Interviewer: The starting design is a 63-residue minibinder against a YlxR domain-containing protein from Actinomycetes.

Target sequence: MAQREGAGIRTRSTGVRGGTHEPIRTCIGCRTRTWASDLLRVVAEDGSRTVPDPRRRRPGRGAWLHPDTACLRSAERRRAFSRALRVQGQLDSTTVQAYVEQVAHEQADARVSRARQLKEAGRPVMNQP

Starting binder: DDYDIKSIEKFIEDIKYLGKDLNDIKSELEKGNGAKAKDLLEYLYGGILDVLTDMEMLIERIQ

Structure prediction before any mutation:
Amino acid sequence: MAQREGAGIRTRSTGVRGGTHEPIRTCIGCRTRTWASDLLRVVAEDGSRTVPDPRRRRPGRGAWLHPDTACLRSAERRRAFSRALRVQGQLDSTTVQAYVEQVAHEQADARVSRARQLKEAGRPVMNQP
Amino acid sequence: DDYDIKSIEKFIEDIKYLGKDLNDIKSELEKGNGAKAKDLLEYLYGGILDVLTDMEMLIERIQ
């Protein structure tokens, strides 16, 4: 995770990524600024719950979060969703948690598939031990 | 247009909430809760930068 040195550089509102301007946003979990495309946008619904908005199509005020369990836990511990989304009271983060867990599950599946691919590429079919 | 006007209305609300956030931080300092005040101030700093991001995007959109 990047240190906060060079805060002046990291205070920029946008930057160029792949030849296009892209917003730089603050993760409400770890408070690191990075490209919006690396973060999950989260909105409040009915003033009572959070909803993941990975396609950034939902209207209203948004908060930005790395889609990992560490940043989610930090945001929940600090009640960062309610503060960032300007909602009084507790917000239910169950739907965002489910989204983050699905991302983690997909990453674990990709690791298993890669490991099997490397094993197959390294040796012809063999008998079990 | 309606999107641009709604964006300005959101900025008005943002300014009001920034004032409330500063009052919260002031209150925590008055209570002697410096660590909490620092944490809140760091969240506020990031929030202000995100408002600036929204303003820059609106400036580019209008013209």
């Amino acid at each position: 995770m990047a240190q906060r040195e060079g805060a002046g550089i990291r205070t920029r509102s946008t930057g160029v990524r792949g030849g296009t301007h892209e917003p730089i946003r603050t993760c409400i979990g770890c408070r690191t600024r990075t490209w919006a495309s690396d973060l999950l946008r989260v909105v409040a619904e009915d003033g009572s719950r959070t909803v993941p908005d990975p396609r950034r199509r939902r209207p209203g005020r948004g908060a930005w979060l790395h889609p990992d369990t560490a940043c989610l836990r930090s945001a929940e511990r600090r009640r960062a969703f309610s503060r960032a989304l300007r909602v009084q009271g507790q917000l239910d983060s169950t739907t965002v948690q489910a989204y983050v867990e699905q991302v983690a599950h997909e990453q674990a599946d990709a690791r298993v598939s890669r490991a099997r691919q490397l094993k197959e590429a390294g040796r012809p079919v063999m008998n079990q031990p | 247009d309606d999107y641009d006007i709604k964006s300005i209305e959101k900025f008005i609300e943002d300014i009001k909430y920034l004032g409330k956030d500063l009052n919260d931080i002031k209150s925590e300092l008055e209570k002697g809760n410096g660590a909490k005040a620092k944490d809140l101030l760091e969240y506020l700093y990031g929030g202000i930068l995100d408002v600036l991001t929204d303003m820059e995007m609106l400036i580019e959109r209008i013209q």

How does it sit?

Designer: Every structure and change in binding here is computed, with none measured. The binder presents two helices to an arginine-rich surface. On helix 1, Glu13, Asp14, Asp21 and Asp24 form salt bridges among the target's Arg61, Arg83 and Arg86. On helix 2, Tyr43 rests against the target's Ile28 and Ala80, while Asp50 and Thr53 hydrogen-bond to a target strand.

Interviewer: True or false: aspartate in place of the binder's Leu49, with arginine in place of Asp50, would cost some binding.

Designer: True, the predicted loss is large. On helix 2, Leu49 lay against the target's Arg33, while Asp50 paired with that arginine and hydrogen-bonded to target Thr26. The variant has no reliable pose. A positive charge beside Arg33 is a plausible problem, though the two replacements cannot be separated.

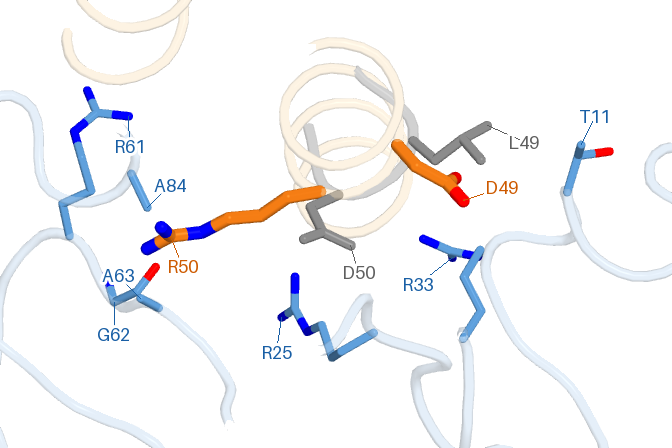
Aspartate in place of Leu49 and arginine in place of Asp50, overlaid on the earlier pose, with old side chains gray, new ones orange and target residues, including Arg25 and Arg33, blue. The close-ups each come from a single predicted structure, whose polar contacts are dashed; the text goes by what most predictions agree on, which may be fewer bonds.

Interviewer: Is glutamate in place of both Asp24 and Asp50 favourable or unfavourable?

Designer: Unfavourable, by prediction. Asp24 on helix 1 paired with the target's Arg83, and Asp50 bonded to both backbone and side chain of target Thr26. The charges are preserved, so extra length may be the trouble, but the variant cannot be placed with confidence and either position could be responsible.

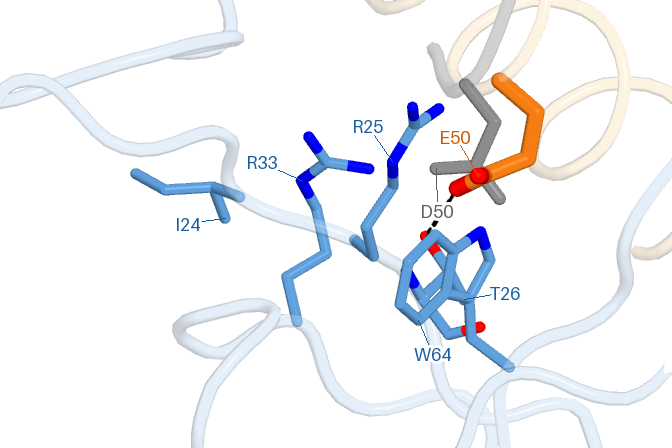
Glutamate in place of Asp50, near the target's Arg25, Thr26 and Arg33.

Interviewer: I only have budget for variants that improve binding. Does arginine in place of Leu40, with glutamine in place of Glu42, qualify?

Designer: It doesn't; predicted binding falls sharply. On helix 2, Leu40 leaned on the target's Arg83 and Glu42 paired with its Arg31. The new contacts are uncertain, but adding a positive charge while removing a negative one probably suits this surface poorly.

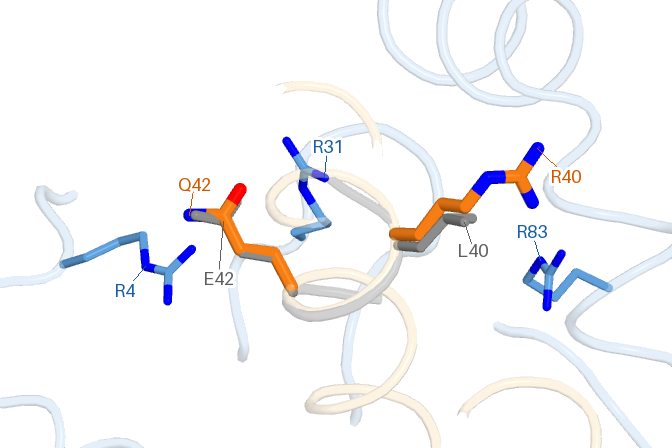
Arginine in place of Leu40 and glutamine in place of Glu42, overlaid on the earlier pose near the target's Arg31 and Arg83.

Interviewer: Sort phenylalanine in place of Tyr43 into one of three bins: stronger binder, weaker binder or no change.

Designer: Stronger binder, as modelled, and it becomes the incumbent, the design that further variants build on. Losing the hydroxyl removes a hydrogen bond to the backbone of target Ile28. The ring keeps the target's Ile28, Arg31 and Ala80 as neighbours, and exchanges Arg78 for Arg83 and Ala84. The binder's Asp50 also settles against target Arg25. I infer that a wholly nonpolar ring fits this patch better.

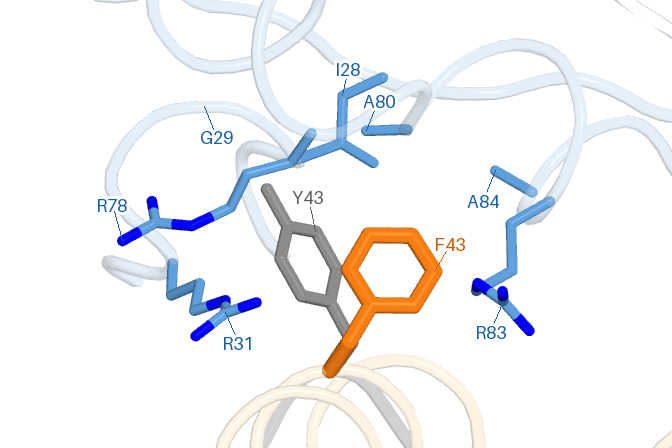
Phenylalanine in place of Tyr43, among the target's Ile28, Arg31, Ala80, Arg83 and Ala84.

Interviewer: Would arginine in place of Asp21, with lysine in place of Asp50, bind any differently from the incumbent?

Designer: Yes, it is expected to bind far more weakly. Asp21 on helix 1 formed a salt bridge with target Arg86, as Asp50 did with target Arg33. No dependable pose emerges, but both replacements reverse a charge, presumably turning attraction into repulsion.

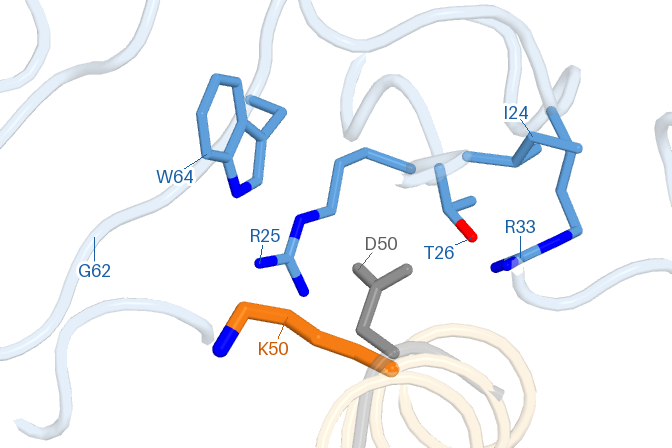
Lysine in place of Asp50, overlaid on the earlier pose near the target's Arg25, Thr26 and Arg33.

Interviewer: True or false: glutamine in place of Gly46, with aspartate in place of Glu56, would cost binding.

Designer: True, binding is predicted to drop. Both sit on helix 2. Gly46 hydrogen-bonded through its backbone to target Thr26; glutamine also bonds to that threonine and presses against it. Aspartate keeps the glutamate's contacts with target Ser13. Elsewhere, the binder's Asp39 loses its salt bridge to target Arg78, and Asp50 no longer rests on target Arg25. Added bulk or shortened reach may shift the helix.

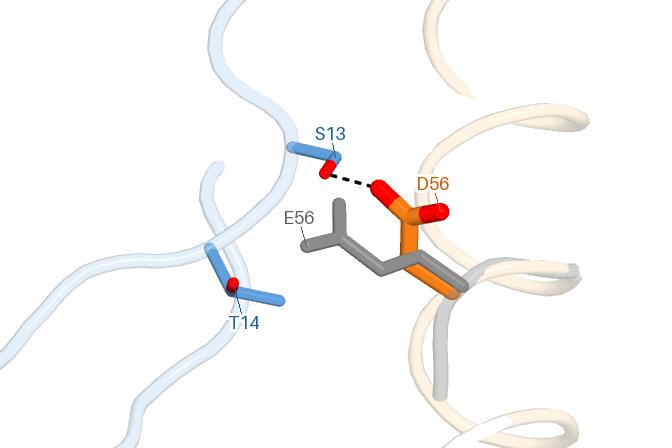
Aspartate in place of Glu56, beside the target's Ser13 and Thr14.

Interviewer: State whether isoleucine in place of Tyr17, with glutamate in place of Leu49, is favourable or unfavourable.

Designer: Strongly unfavourable in the prediction. Tyr17 on helix 1 lay against the target's Arg61 and Arg86. Isoleucine reaches only Arg86, and the binder's Glu13 loses its salt bridge to Arg61. Glu49 gains one with target Arg33, and the binder's Thr53 gains contact with target Arg25, apparently without compensating.

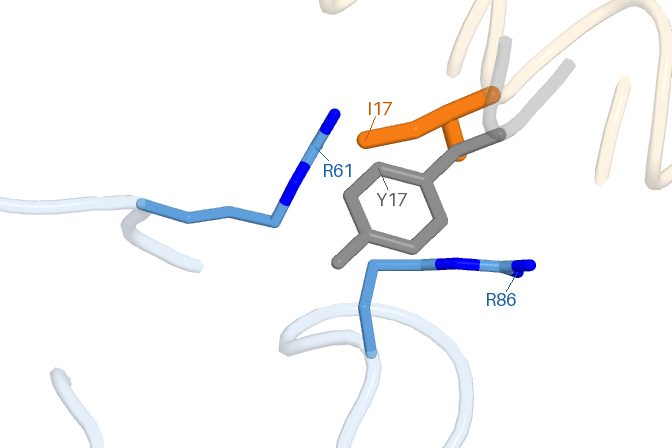
Isoleucine in place of Tyr17, beside the target's Arg61 and Arg86.

Interviewer: Does leucine in place of Asp39 qualify for my improvements-only budget?

Designer: It doesn't; computed binding goes down. Asp39 on helix 2 formed salt bridges with the target's Arg31 and Arg78, and its backbone hydrogen-bonded to Arg31. Leucine merely grazes Arg78. It is similar in shape but uncharged, which suggests that the charge matters here.

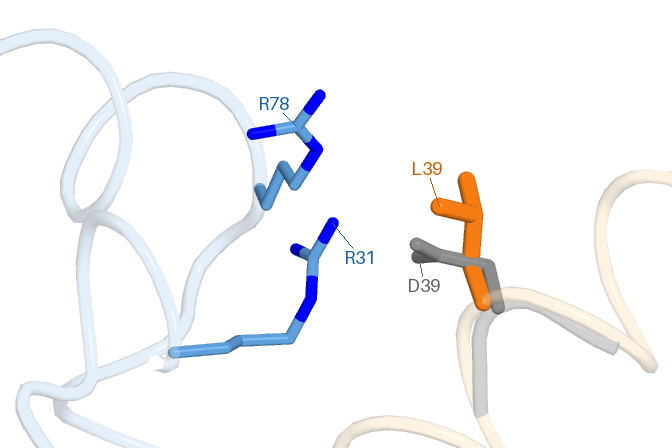
Leucine in place of Asp39, beside the target's Arg31 and Arg78.

Interviewer: Which bin takes glutamate in place of Leu49 alone: stronger, weaker or no change?

Designer: No appreciable change is predicted, so the incumbent stays. Glutamate lies against target Arg33 as leucine did, and adds salt bridges to the target's Arg12 and Arg33. The cost of taking water away from those charges may cancel the benefit. This also points to isoleucine at 17 as the likely source of the loss when the two were combined.

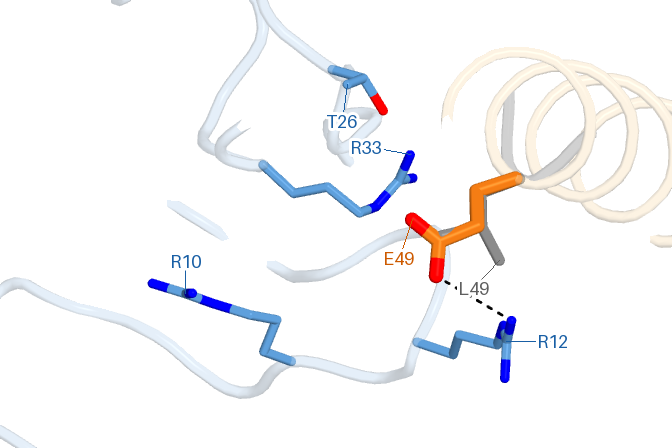
Glutamate in place of Leu49, near the target's Arg12 and Arg33.

Interviewer: Would glutamate in place of Asp39, with tyrosine in place of Asp50, make any difference?

Designer: Yes, modelled binding is much weaker. Between them, these aspartates engaged the target's Arg31, Arg78, Arg33 and Thr26. The variant's placement is unclear, but tyrosine is bulky and neutral, so it probably cannot reproduce what Asp50 did. The share due to the longer acid at 39 is unknown.

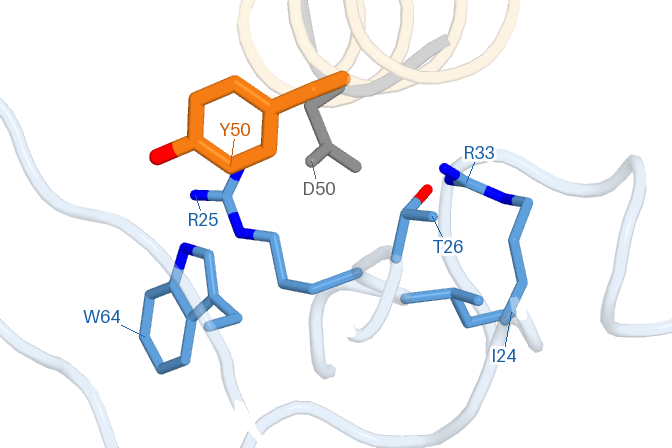
Tyrosine in place of Asp50, overlaid on the earlier pose near the target's Thr26, Arg33 and Trp64.

Interviewer: True or false: threonine in place of Asp39, with glutamate in place of Asp50, would lose binding.

Designer: True, and the expected loss is heavy. There is no trustworthy pose to inspect. Threonine cannot keep the salt bridges to the target's Arg31 and Arg78, and glutamate may be too long for the hydrogen bonds to target Thr26. Both could contribute.

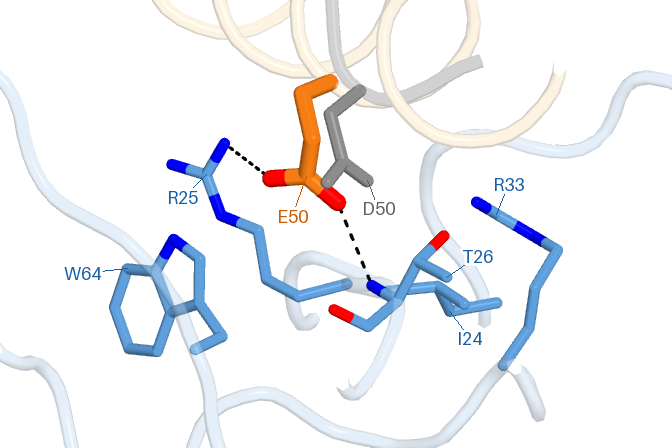
Glutamate in place of Asp50, with the target's Ile24, Arg25, Thr26 and Arg33.

Interviewer: Is isoleucine in place of Phe43 favourable or unfavourable?

Designer: Unfavourable, by a wide predicted margin. Isoleucine retains the target's Ala80 and Arg83 but loses its Ile28, Arg31 and Ala84. The binder's Glu13 and Tyr17 also lose their contacts with target Arg61, and Asp39 loses its backbone hydrogen bond to target Arg31. Being hydrophobic seems insufficient; the broad ring may help seat both helices.

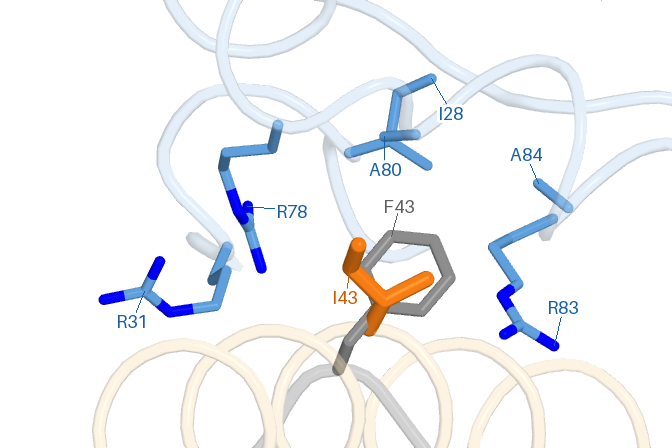
Isoleucine in place of Phe43, among the target's Ile28, Arg31, Ala80, Arg83 and Ala84.

Interviewer: Would glutamine in place of both Tyr17 and Thr53 earn a share of my budget?

Designer: No, predicted binding goes down steeply. Tyr17 covered the target's Arg61 and Arg86. Thr53 on helix 2 touched the target's Pro23 and hydrogen-bonded to its Arg33 and the backbones of its Ser13 and Ile24. Without a credible pose, I can only suggest that flexible glutamine substitutes poorly for the ring, the compact threonine or both.

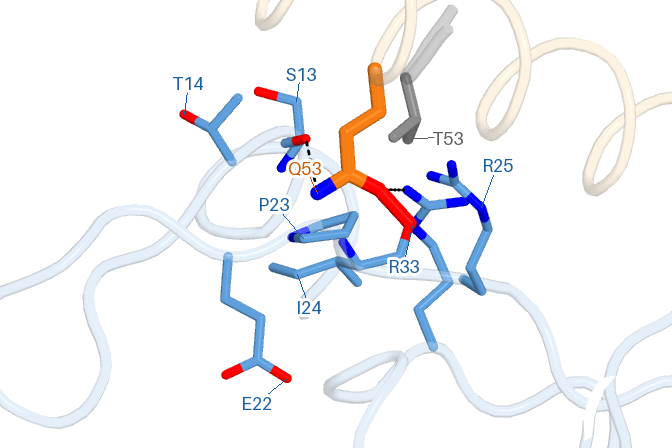
Glutamine in place of Thr53, near the target's Ser13, Pro23, Ile24 and Arg33.

Interviewer: Sort phenylalanine in place of Leu18, with asparagine in place of Glu60: stronger, weaker or no change?

Designer: Stronger, as computed, and both join Phe43 in the incumbent. Position 18 on helix 1 only brushes target Arg86, before and after. Glu60 on helix 2 had no lasting target contact, and asparagine just skims target His21. These contacts don't explain the gain, and neither replacement can be credited alone.

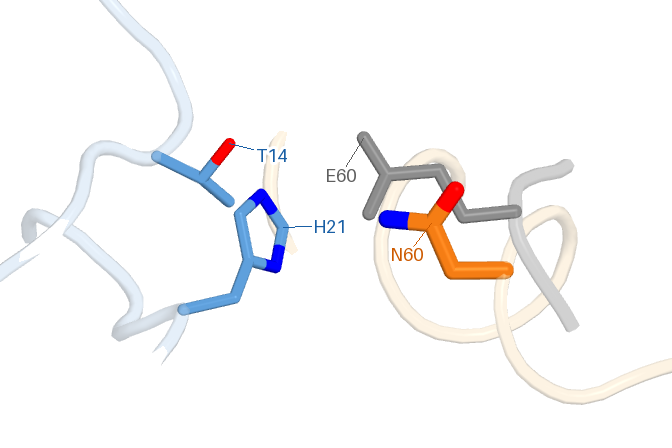
Asparagine in place of Glu60, near the target's Thr14 and His21.

Interviewer: Would asparagine in place of Leu49 bind any differently from this incumbent?

Designer: Essentially no differently, by prediction, so leucine stays. Leucine touched the target's Thr11 and Arg33. Asparagine keeps only Arg33, while the binder's Glu56 gains a hydrogen bond to target Ser13. As with glutamate, position 49 appears to tolerate a polar side chain.

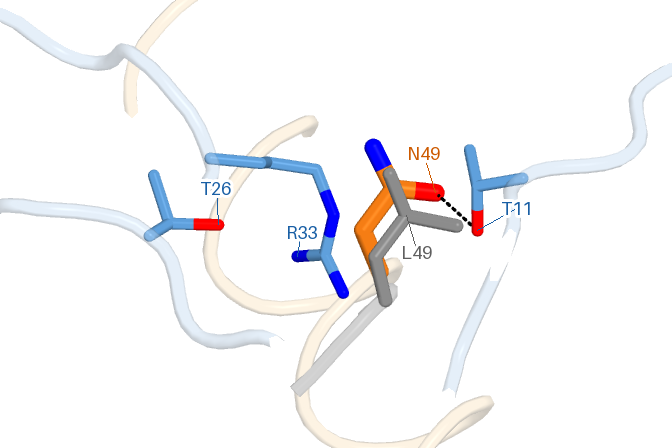
Asparagine in place of Leu49, near the target's Thr11, Thr26 and Arg33.

Interviewer: True or false: glutamate in place of Asp24, with glutamine in place of Gly47, would cost binding.

Designer: False; it is predicted to gain binding, and both are carried forward. In the incumbent, Asp24 scarcely reached target Arg83. The longer glutamate forms a salt bridge with it, although the binder's Asp21 gives up its own bridge to that arginine. Gly47 on helix 2 had no persistent contact, and glutamine lightly meets the target's Ile28 and Ala84. Either replacement could help. The result also suggests that glutamate at 50 caused the earlier loss when paired with Glu24, though the background differed.

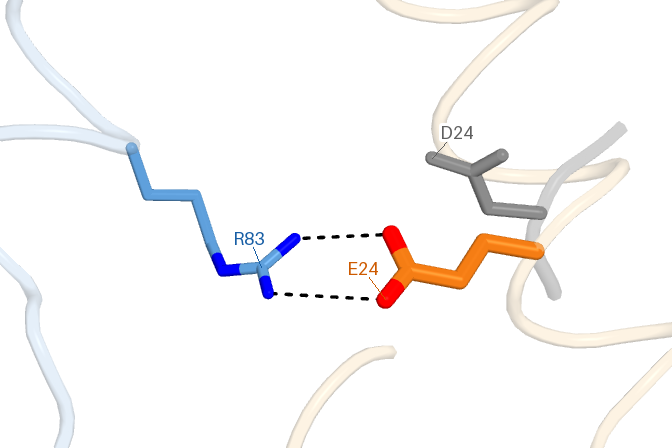
Glutamate in place of Asp24, beside the target's Arg83.

Interviewer: Which design ranks highest overall?

Designer: That one, with Phe18, Glu24, Phe43, Gln47 and Asn60. Its interface is modelled with confidence, and its predicted binding is far better than the starting design's.

Final binder: DDYDIKSIEKFIEDIKYFGKDLNEIKSELEKGNGAKAKDLLEFLYGQILDVLTDMEMLINRIQ

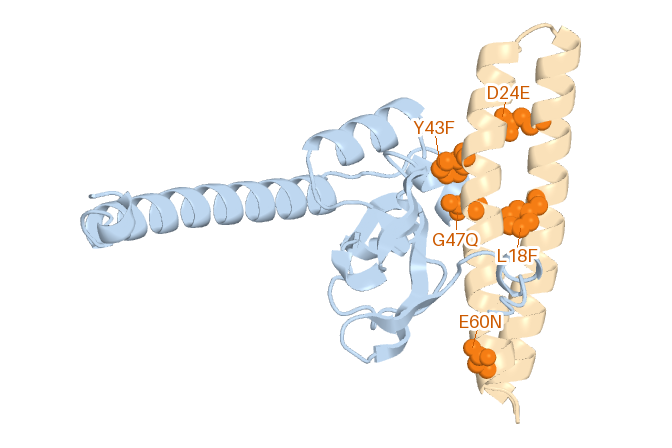
The whole final complex, with the target pale blue, the binder pale orange and side chains that differ from the start as orange spheres.

Interviewer: What does this target want from a binder?

Designer: The predictions favour acids facing its arginines, with aromatic rings at particular spots. On helix 2, that means phenylalanine at 43 against the target's Ile28, Ala80 and Ala84, and aspartate at 39 for its Arg31 and Arg78. They also favour keeping Asp50 and a compact hydrogen-bonding threonine at 53 along the target strand, although those were only changed alongside other positions.

On helix 1, they favour tyrosine at 17 across the target's Arg61 and Arg86, with acids around it. Glutamate at 24 reaches target Arg83, but its benefit is seen only together with Gln47, just as Phe18 is supported only together with Asn60. Position 49 has some freedom.

The predictions argue against adding positive charge opposite the arginines, exchanging the rings at 17 or 43 for smaller side chains, removing the charge at 39, or replacing Asp50, even with glutamate.